Nanobody designs against a bacterial IS200/IS605 family transposase

A lone phenylalanine on a β-strand stood out among the residues of the site on the target, a bacterial IS200/IS605 family transposase. The site also took in strands bearing histidines and acidic residues, several loops, and a helical stretch near the C-terminus.

Target sequence: MKYSNDKGSHSIYNLQFHYVACVKYRRKVLTETVSARLKEINLSVAAEVGATIIEQETDRDHIHILFSAKPQIQLSKFINSLKSVSARLLFREFPELKEKLWGGAFWSPSYFLASTGQVTLDVLKRYVENQNAKNL

Starting nanobody: DVQLVESGGGLVQAGGSLRLSCAASGFSFRISIMYWGRQAPGKGREWVSGIDGGGGNTAYASSVKGRFTISRDNAKNTLYLQMNNLKPEDTALYYCAKDDLARMTVGYWGQGTQVTVSS

The two are predicted to dock like this:
């Protein structure tokens, strides 16, 4: 692959992002087999748009992806592709999932997306501090 | 299962230094945002420092900035906290923690290691 926007820049940098998506209704459908296939699908979607997946971790009802992308990549379009392509292929390849995800949606409409860095750390700081008040 | 095991605490005189370690297992360490918290006797939990998966982005509570340094070794699945110029106010149970972004909560934390700073 020879696609690059580096012609006019000698210091192109990639931004890194945390992306977390939850299965609709928090259904625990991400078994080892489904998760392995999901991760393969995500690698293909990322490669198509020129984003690089650094790491993927699933836990039964959600996936956490650390990825990098050049600043010109439209993140909302990439995320939409991750969700739509994976949902379509997983429902086709694992038709039993439709019994747990009636209504035709695989993913919750909401998701977490944030660049790495101070903003993400500040969010987590707030959750630690709020435990004193309410986490019981 | 997420496991976080802290070590390196102890008794130290004011002005001294300690290095805390946190051995992590049961999850993908490299993707995880990790942080240190502490709890002094009779007080609530206080966030101390955080570090992103690549190690290049760090943050500190104002009370420790300039004295504490958070770091991680992704090859060894280990989180560190270098604590210099310790003060009696730093006396606390120190625990490492892993994010739970899917639930937007503290997530998982260890049993902690005690740091006691004598005056």

Residues were numbered sequentially along each chain, without an antibody scheme, which made that phenylalanine target F112. Every structure and binding effect described here was predicted by computation, and none was measured. Each design was built on the running best, initially the starting nanobody.

Design 1. G50Y+D52L+V106H changed two binder residues in CDR2 and one in CDR3. Their original contacts were unknown, because the starting nanobody could not be placed reliably on the target. After these changes, the binder was predicted to bind more loosely. Its position also remained uncertain, leaving no structural explanation, and the changes were dropped.

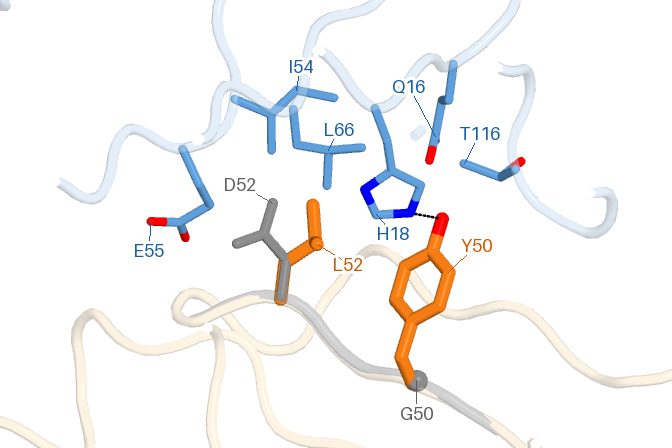
D52L+G50Y near target H18, I54 and T116, with the old binder laid onto the new pose (old side chains gray, new ones orange, target residues blue). Here and below, any dashes link polar atoms that lie close in one sampled model; the text goes by what most predictions agree on, which may be fewer bonds.

Design 2. D52T+T58Y removed a charge and added an aromatic ring in CDR2, at positions with no established partners. The pair compromised predicted affinity for the target. No dependable binding mode emerged, and the starting nanobody stayed in place.

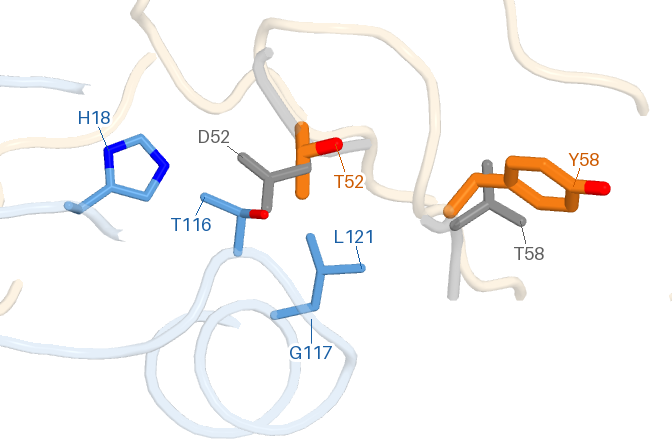
D52T+T58Y with target H18, T116, G117 and L121.

Design 3. The binder was changed by D52N+V106I, neutralizing the CDR2 aspartate and enlarging a CDR3 valine, both without known contacts. What followed for computed binding was impairment. The geometry was still unresolved, so neither change could be blamed, and neither was kept.

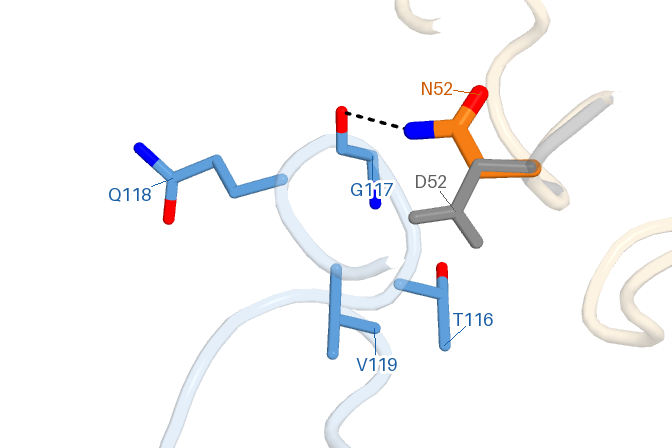
D52N with target T116, G117, Q118 and V119, the old binder overlaid on the new pose.

Design 4. I31D+A59I+A102E put acids into CDR1 and CDR3 and a larger hydrophobic residue into CDR2, again where no contacts could be assigned. Against the target, this variant performed worse in prediction than the running best. It gave no trustworthy complex to interpret and was set aside.

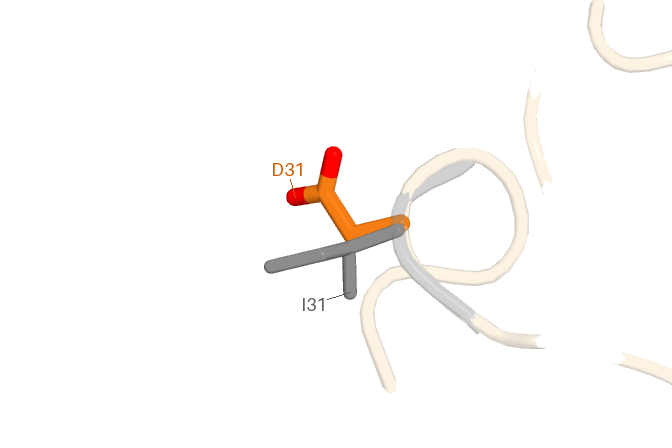
I31D, with the old binder laid onto the new pose and no target residue close enough to draw.

Design 5. S28N+G50W+M104K introduced an amide in CDR1, a bulky ring in CDR2 and a positive charge in CDR3, replacing residues whose partners were unknown. Assessed against the target, the variant showed a loss in predicted affinity. Its placement was too uncertain to suggest why, and it was discarded.

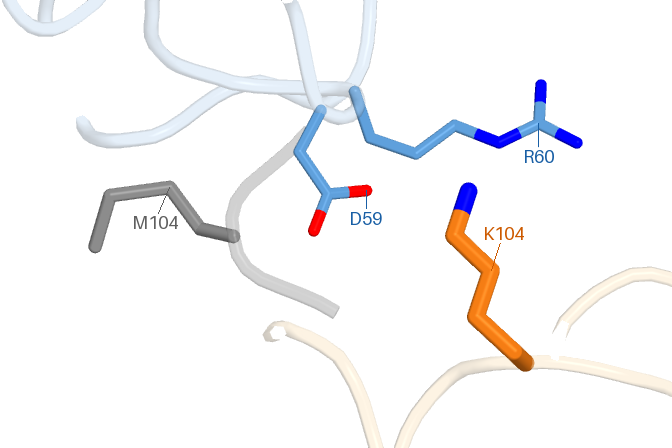
M104K with target D59 and R60, the old binder superimposed on the new pose.

Design 6. R30K+I31V+G50F combined two conservative CDR1 changes with a ring in CDR2, at positions still without defined contacts. Introducing them brought a decline in modelled binding, with no settled pose, and they were not retained. Tyrosine, tryptophan and phenylalanine at binder position 50 had now all appeared in poorer designs, though never alone.

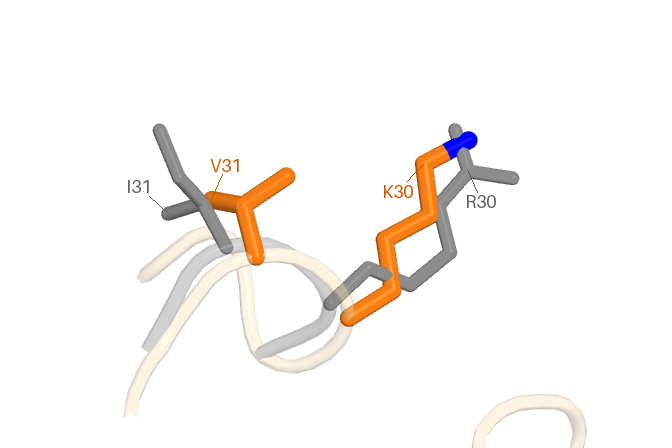
I31V+R30K, with the old binder laid onto the new pose and no target residue within drawing distance.

Design 7. I33Y replaced a CDR1 isoleucine of unknown contacts with a larger, more polar aromatic residue. After I33Y, the binder was expected to bind more loosely. The effect belonged to this single change, but no reliable structure explained it. The starting nanobody remained the running best.

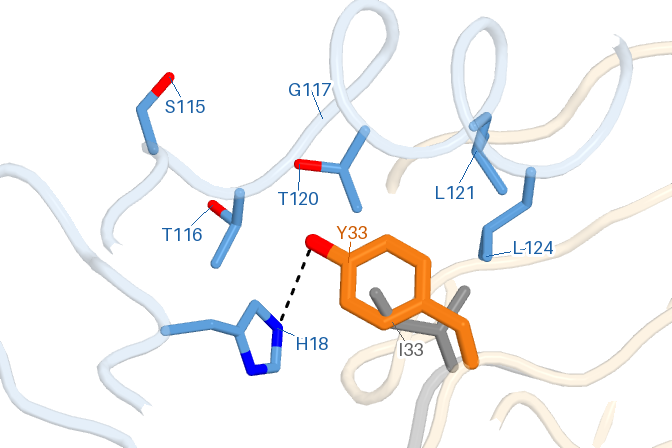
I33Y among target H18, T116, T120, L121 and L124.

Design 8. Y35W+I51L+L101I enlarged a CDR1 ring and exchanged leucine and isoleucine in CDR2 and CDR3. None of the old residues had assignable contacts. The changes boosted predicted affinity for the target, and this design became the running best. A credible pose appeared: binder W35 rested on target V128, binder L51 grazed target L121, and binder I101 lay against target V20 and F112. Hydrophobic contact with both helix and strands plausibly helped, but no single change could be credited.

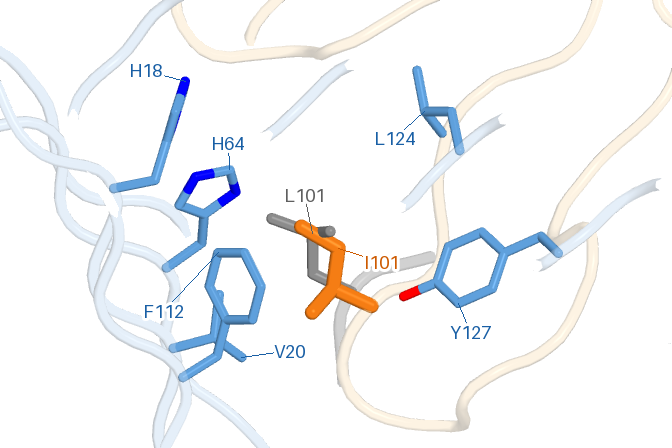
L101I with target H18, V20, H64, F112, L124 and Y127.

Design 9. The binder was changed by W35Y+N57S, where W35 in CDR1 had touched target V128 and N57 in CDR2 had touched target G117. What followed for predicted binding was enhancement, and both changes were carried forward. The restored tyrosine and the new serine kept those same partners, so the contacts did not explain the gain.

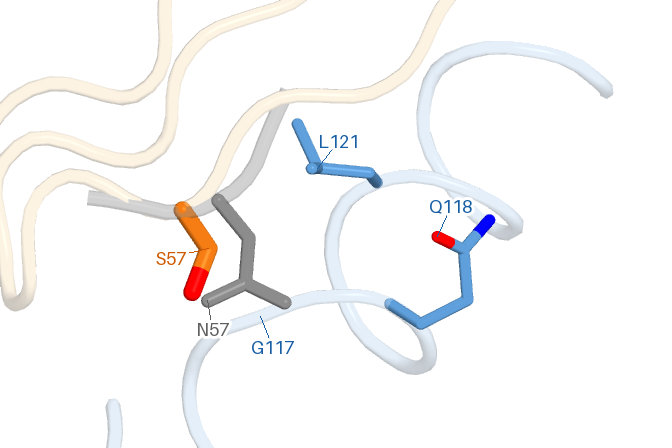
N57S with target G117, Q118 and L121.

Design 10. D52S+S57N+T58D altered three CDR2 residues. Binder D52 had hydrogen-bonded to target H18 and the G117 backbone while contacting target H18, T116 and L121. Binder S57 had rested on target G117, and binder T58 had just brushed target Q118 and L121. Against the target, the variant performed far worse in prediction than the running best and was dropped. It no longer had a dependable pose. Serine may have been too short to replace the aspartate's hydrogen bonds, although the other two changes could also have contributed.

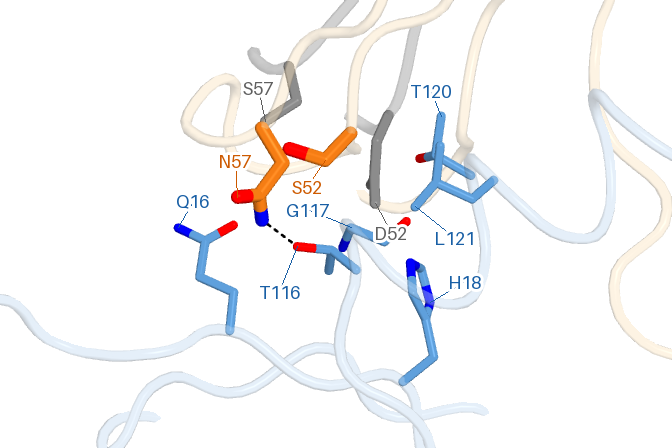
D52S+S57N near target Q16, H18, T116, G117 and L121.

Design 11. A102L enlarged a CDR3 alanine that had touched target H62 and hydrogen-bonded through its backbone to target R26. Assessed against the target, it showed a loss in predicted affinity and was not kept. The leucine reached target V20 and C22 as well as H62, but the backbone bond disappeared. Binder Y35 gained target L124, while binder I101, T105 and V106 lost their links to target V20, Q131 and Y127, respectively. The extra bulk probably shifted CDR3 at its neighbours' expense.

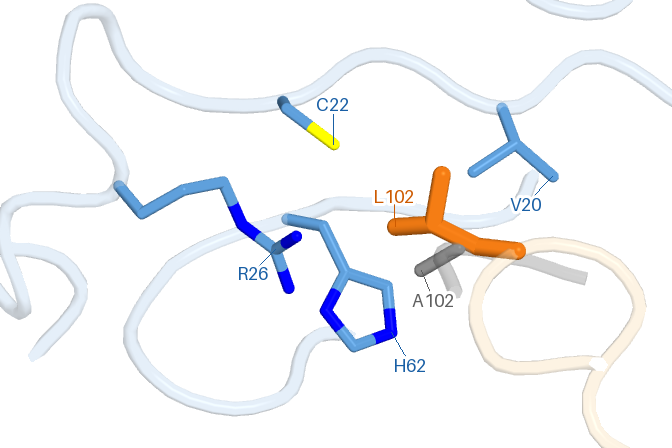
A102L with target V20, C22, R26 and H62.

Design 12. T105F replaced a CDR3 threonine that had hydrogen-bonded to target Q131. Introducing it gave a decline in computed binding, so threonine stayed. The ring lay against target F112, V123, L124 and Y127, and binder Y35 gained target L124. However, the hydrogen bond was gone, binder I33 lost target L124, and binder M104 and V106 both lost target Y127. The ring seemed to compete for surface that other binder residues already covered.

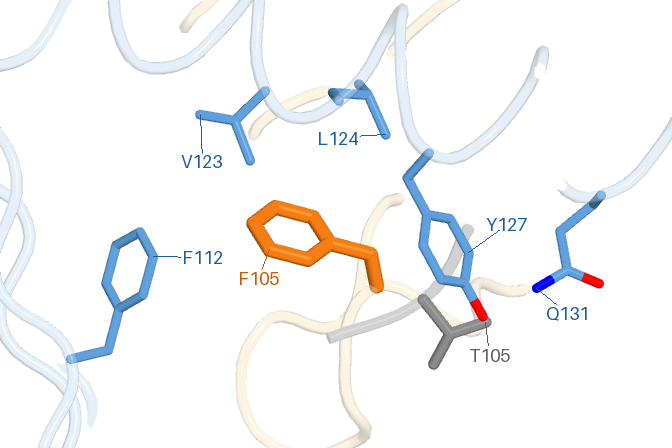
T105F with target F112, V123, L124, Y127 and Q131.

Design 13. I101L restored the original CDR3 leucine where isoleucine had contacted target V20 and F112. After I101L, the binder was predicted to bind more tightly and became the running best. Leucine kept both partners and added target H18 and L124. Binder Y35, M104 and W109 gained target L124, F112 and V128, respectively, although binder S28 lost its hydrogen bonds to target E55 and E57, and binder I31 lost target I65. Branching farther from the backbone probably suited this pose better. Leucine was not sufficient by itself, since the starting nanobody had it too.

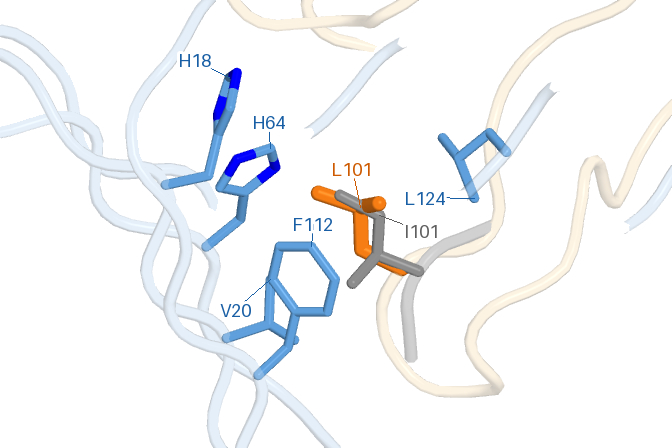
I101L with target H18, V20, H64, F112 and L124.

Design 14. A102N put an amide in place of the CDR3 alanine, which now touched only target H62. The change compromised predicted affinity and was discarded. Asparagine contacted target C22 and H62 and bonded to target R26 through both side chain and backbone. Binder S28 regained its backbone bond to target E57, while binder W109 lost target V128. These contacts did not readily explain the decline, but together with A102L the result suggested that larger residues carried a cost here.

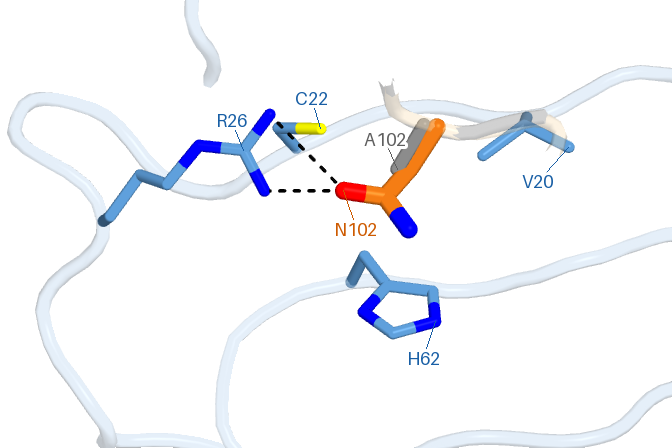
A102N with target V20, C22, R26 and H62.

Design 15. The binder was changed by L51I+K98T+D99I. In CDR2, L51 had skimmed target L121. In CDR3, K98 had no lasting partner and D99 had only grazed target L124. What followed for modelled binding was enhancement, making this the running best. Binder I99 settled against target L124 and V128, while contacts at positions 51 and 98 were unchanged. Binder S28 recovered its bonds to target E55 and E57. Binder R30 lost a salt bridge with target E55, and binder I33 and Y35 lost target T120 and L124, respectively. Replacing a carboxylate with hydrocarbon beside a nonpolar helix face was a plausible cause, but D99I was never tested alone.

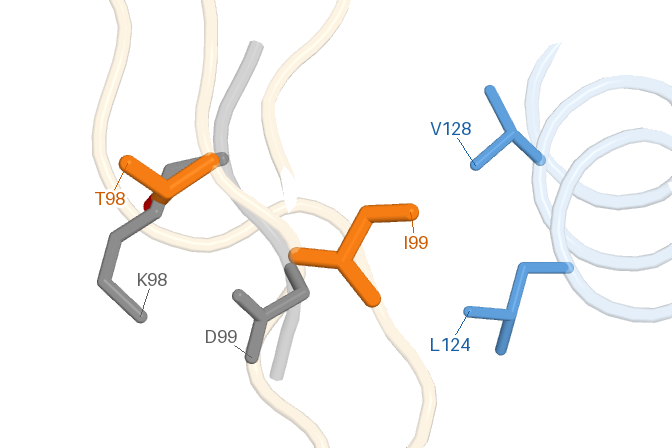
D99I+K98T with target L124 and V128.

Design 16. I31M+T58V changed CDR1 and CDR2. Binder I31 had nestled against target E55, Q56, H64, I65 and L66, and the backbone of binder T58 had bonded to target Q118. Against the target, the variant performed worse in prediction than the running best and was dropped. Valine preserved the backbone bond, but methionine lost target Q56 and L66. Binder S57 gained a bond to the target Q118 backbone, while binder S28 stopped packing against target E55. Flexible methionine may have fitted the strands less well than branched isoleucine, though the two changes were not separated.

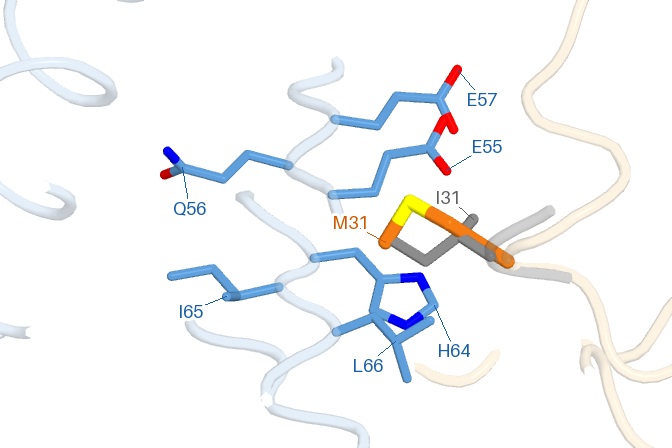
I31M with target E55, Q56, E57, H64, I65 and L66.

Design 15 was the best overall, with a confidently modelled interface and far better predicted binding than the start. It differed from the start only by N57S+K98T+D99I, since all three changes of design 8 had eventually been reversed.

Final nanobody: DVQLVESGGGLVQAGGSLRLSCAASGFSFRISIMYWGRQAPGKGREWVSGIDGGGGSTAYASSVKGRFTISRDNAKNTLYLQMNNLKPEDTALYYCATIDLARMTVGYWGQGTQVTVSS

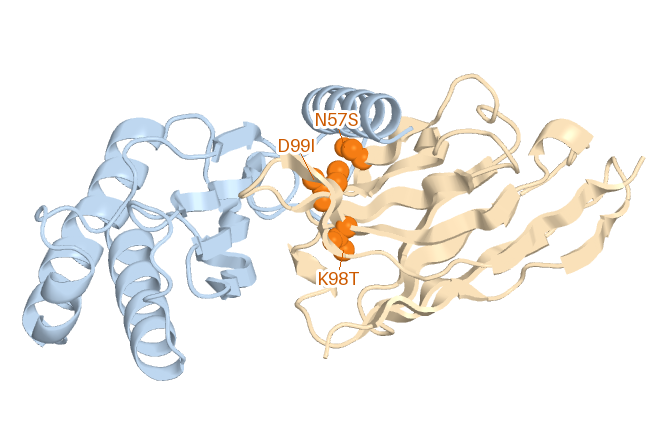
The final complex, with the target pale blue, the binder pale orange and side chains that differ from the start as orange spheres.

The predictions favored a binder that covered the target's strands and helix with a hydrophobic core. Leucine at binder position 101 met target H18, V20, F112 and L124, and isoleucine at 99 met target L124 and V128. Binder I33, Y35, M104, V106 and framework W47 extended the cover along the helix, while branched I31 fitted the strands. Polar contacts surrounded this core: binder D52 bonded to target H18, binder S28 bonded to target E55 and E57, and binder R103 paired with target D61 despite lying near the like-charged target R26. A small serine at binder position 57 sat against target G117.

The predictions argued against enlarging binder A102 to leucine or asparagine, and against tyrosine at 33 or phenylalanine at 105. Less certainly, because those changes came in combinations, they also disfavored replacing D52 or I31 and putting a ring at 50. Overall, they favored side chains that filled the nonpolar surface without costing their neighbours too many contacts.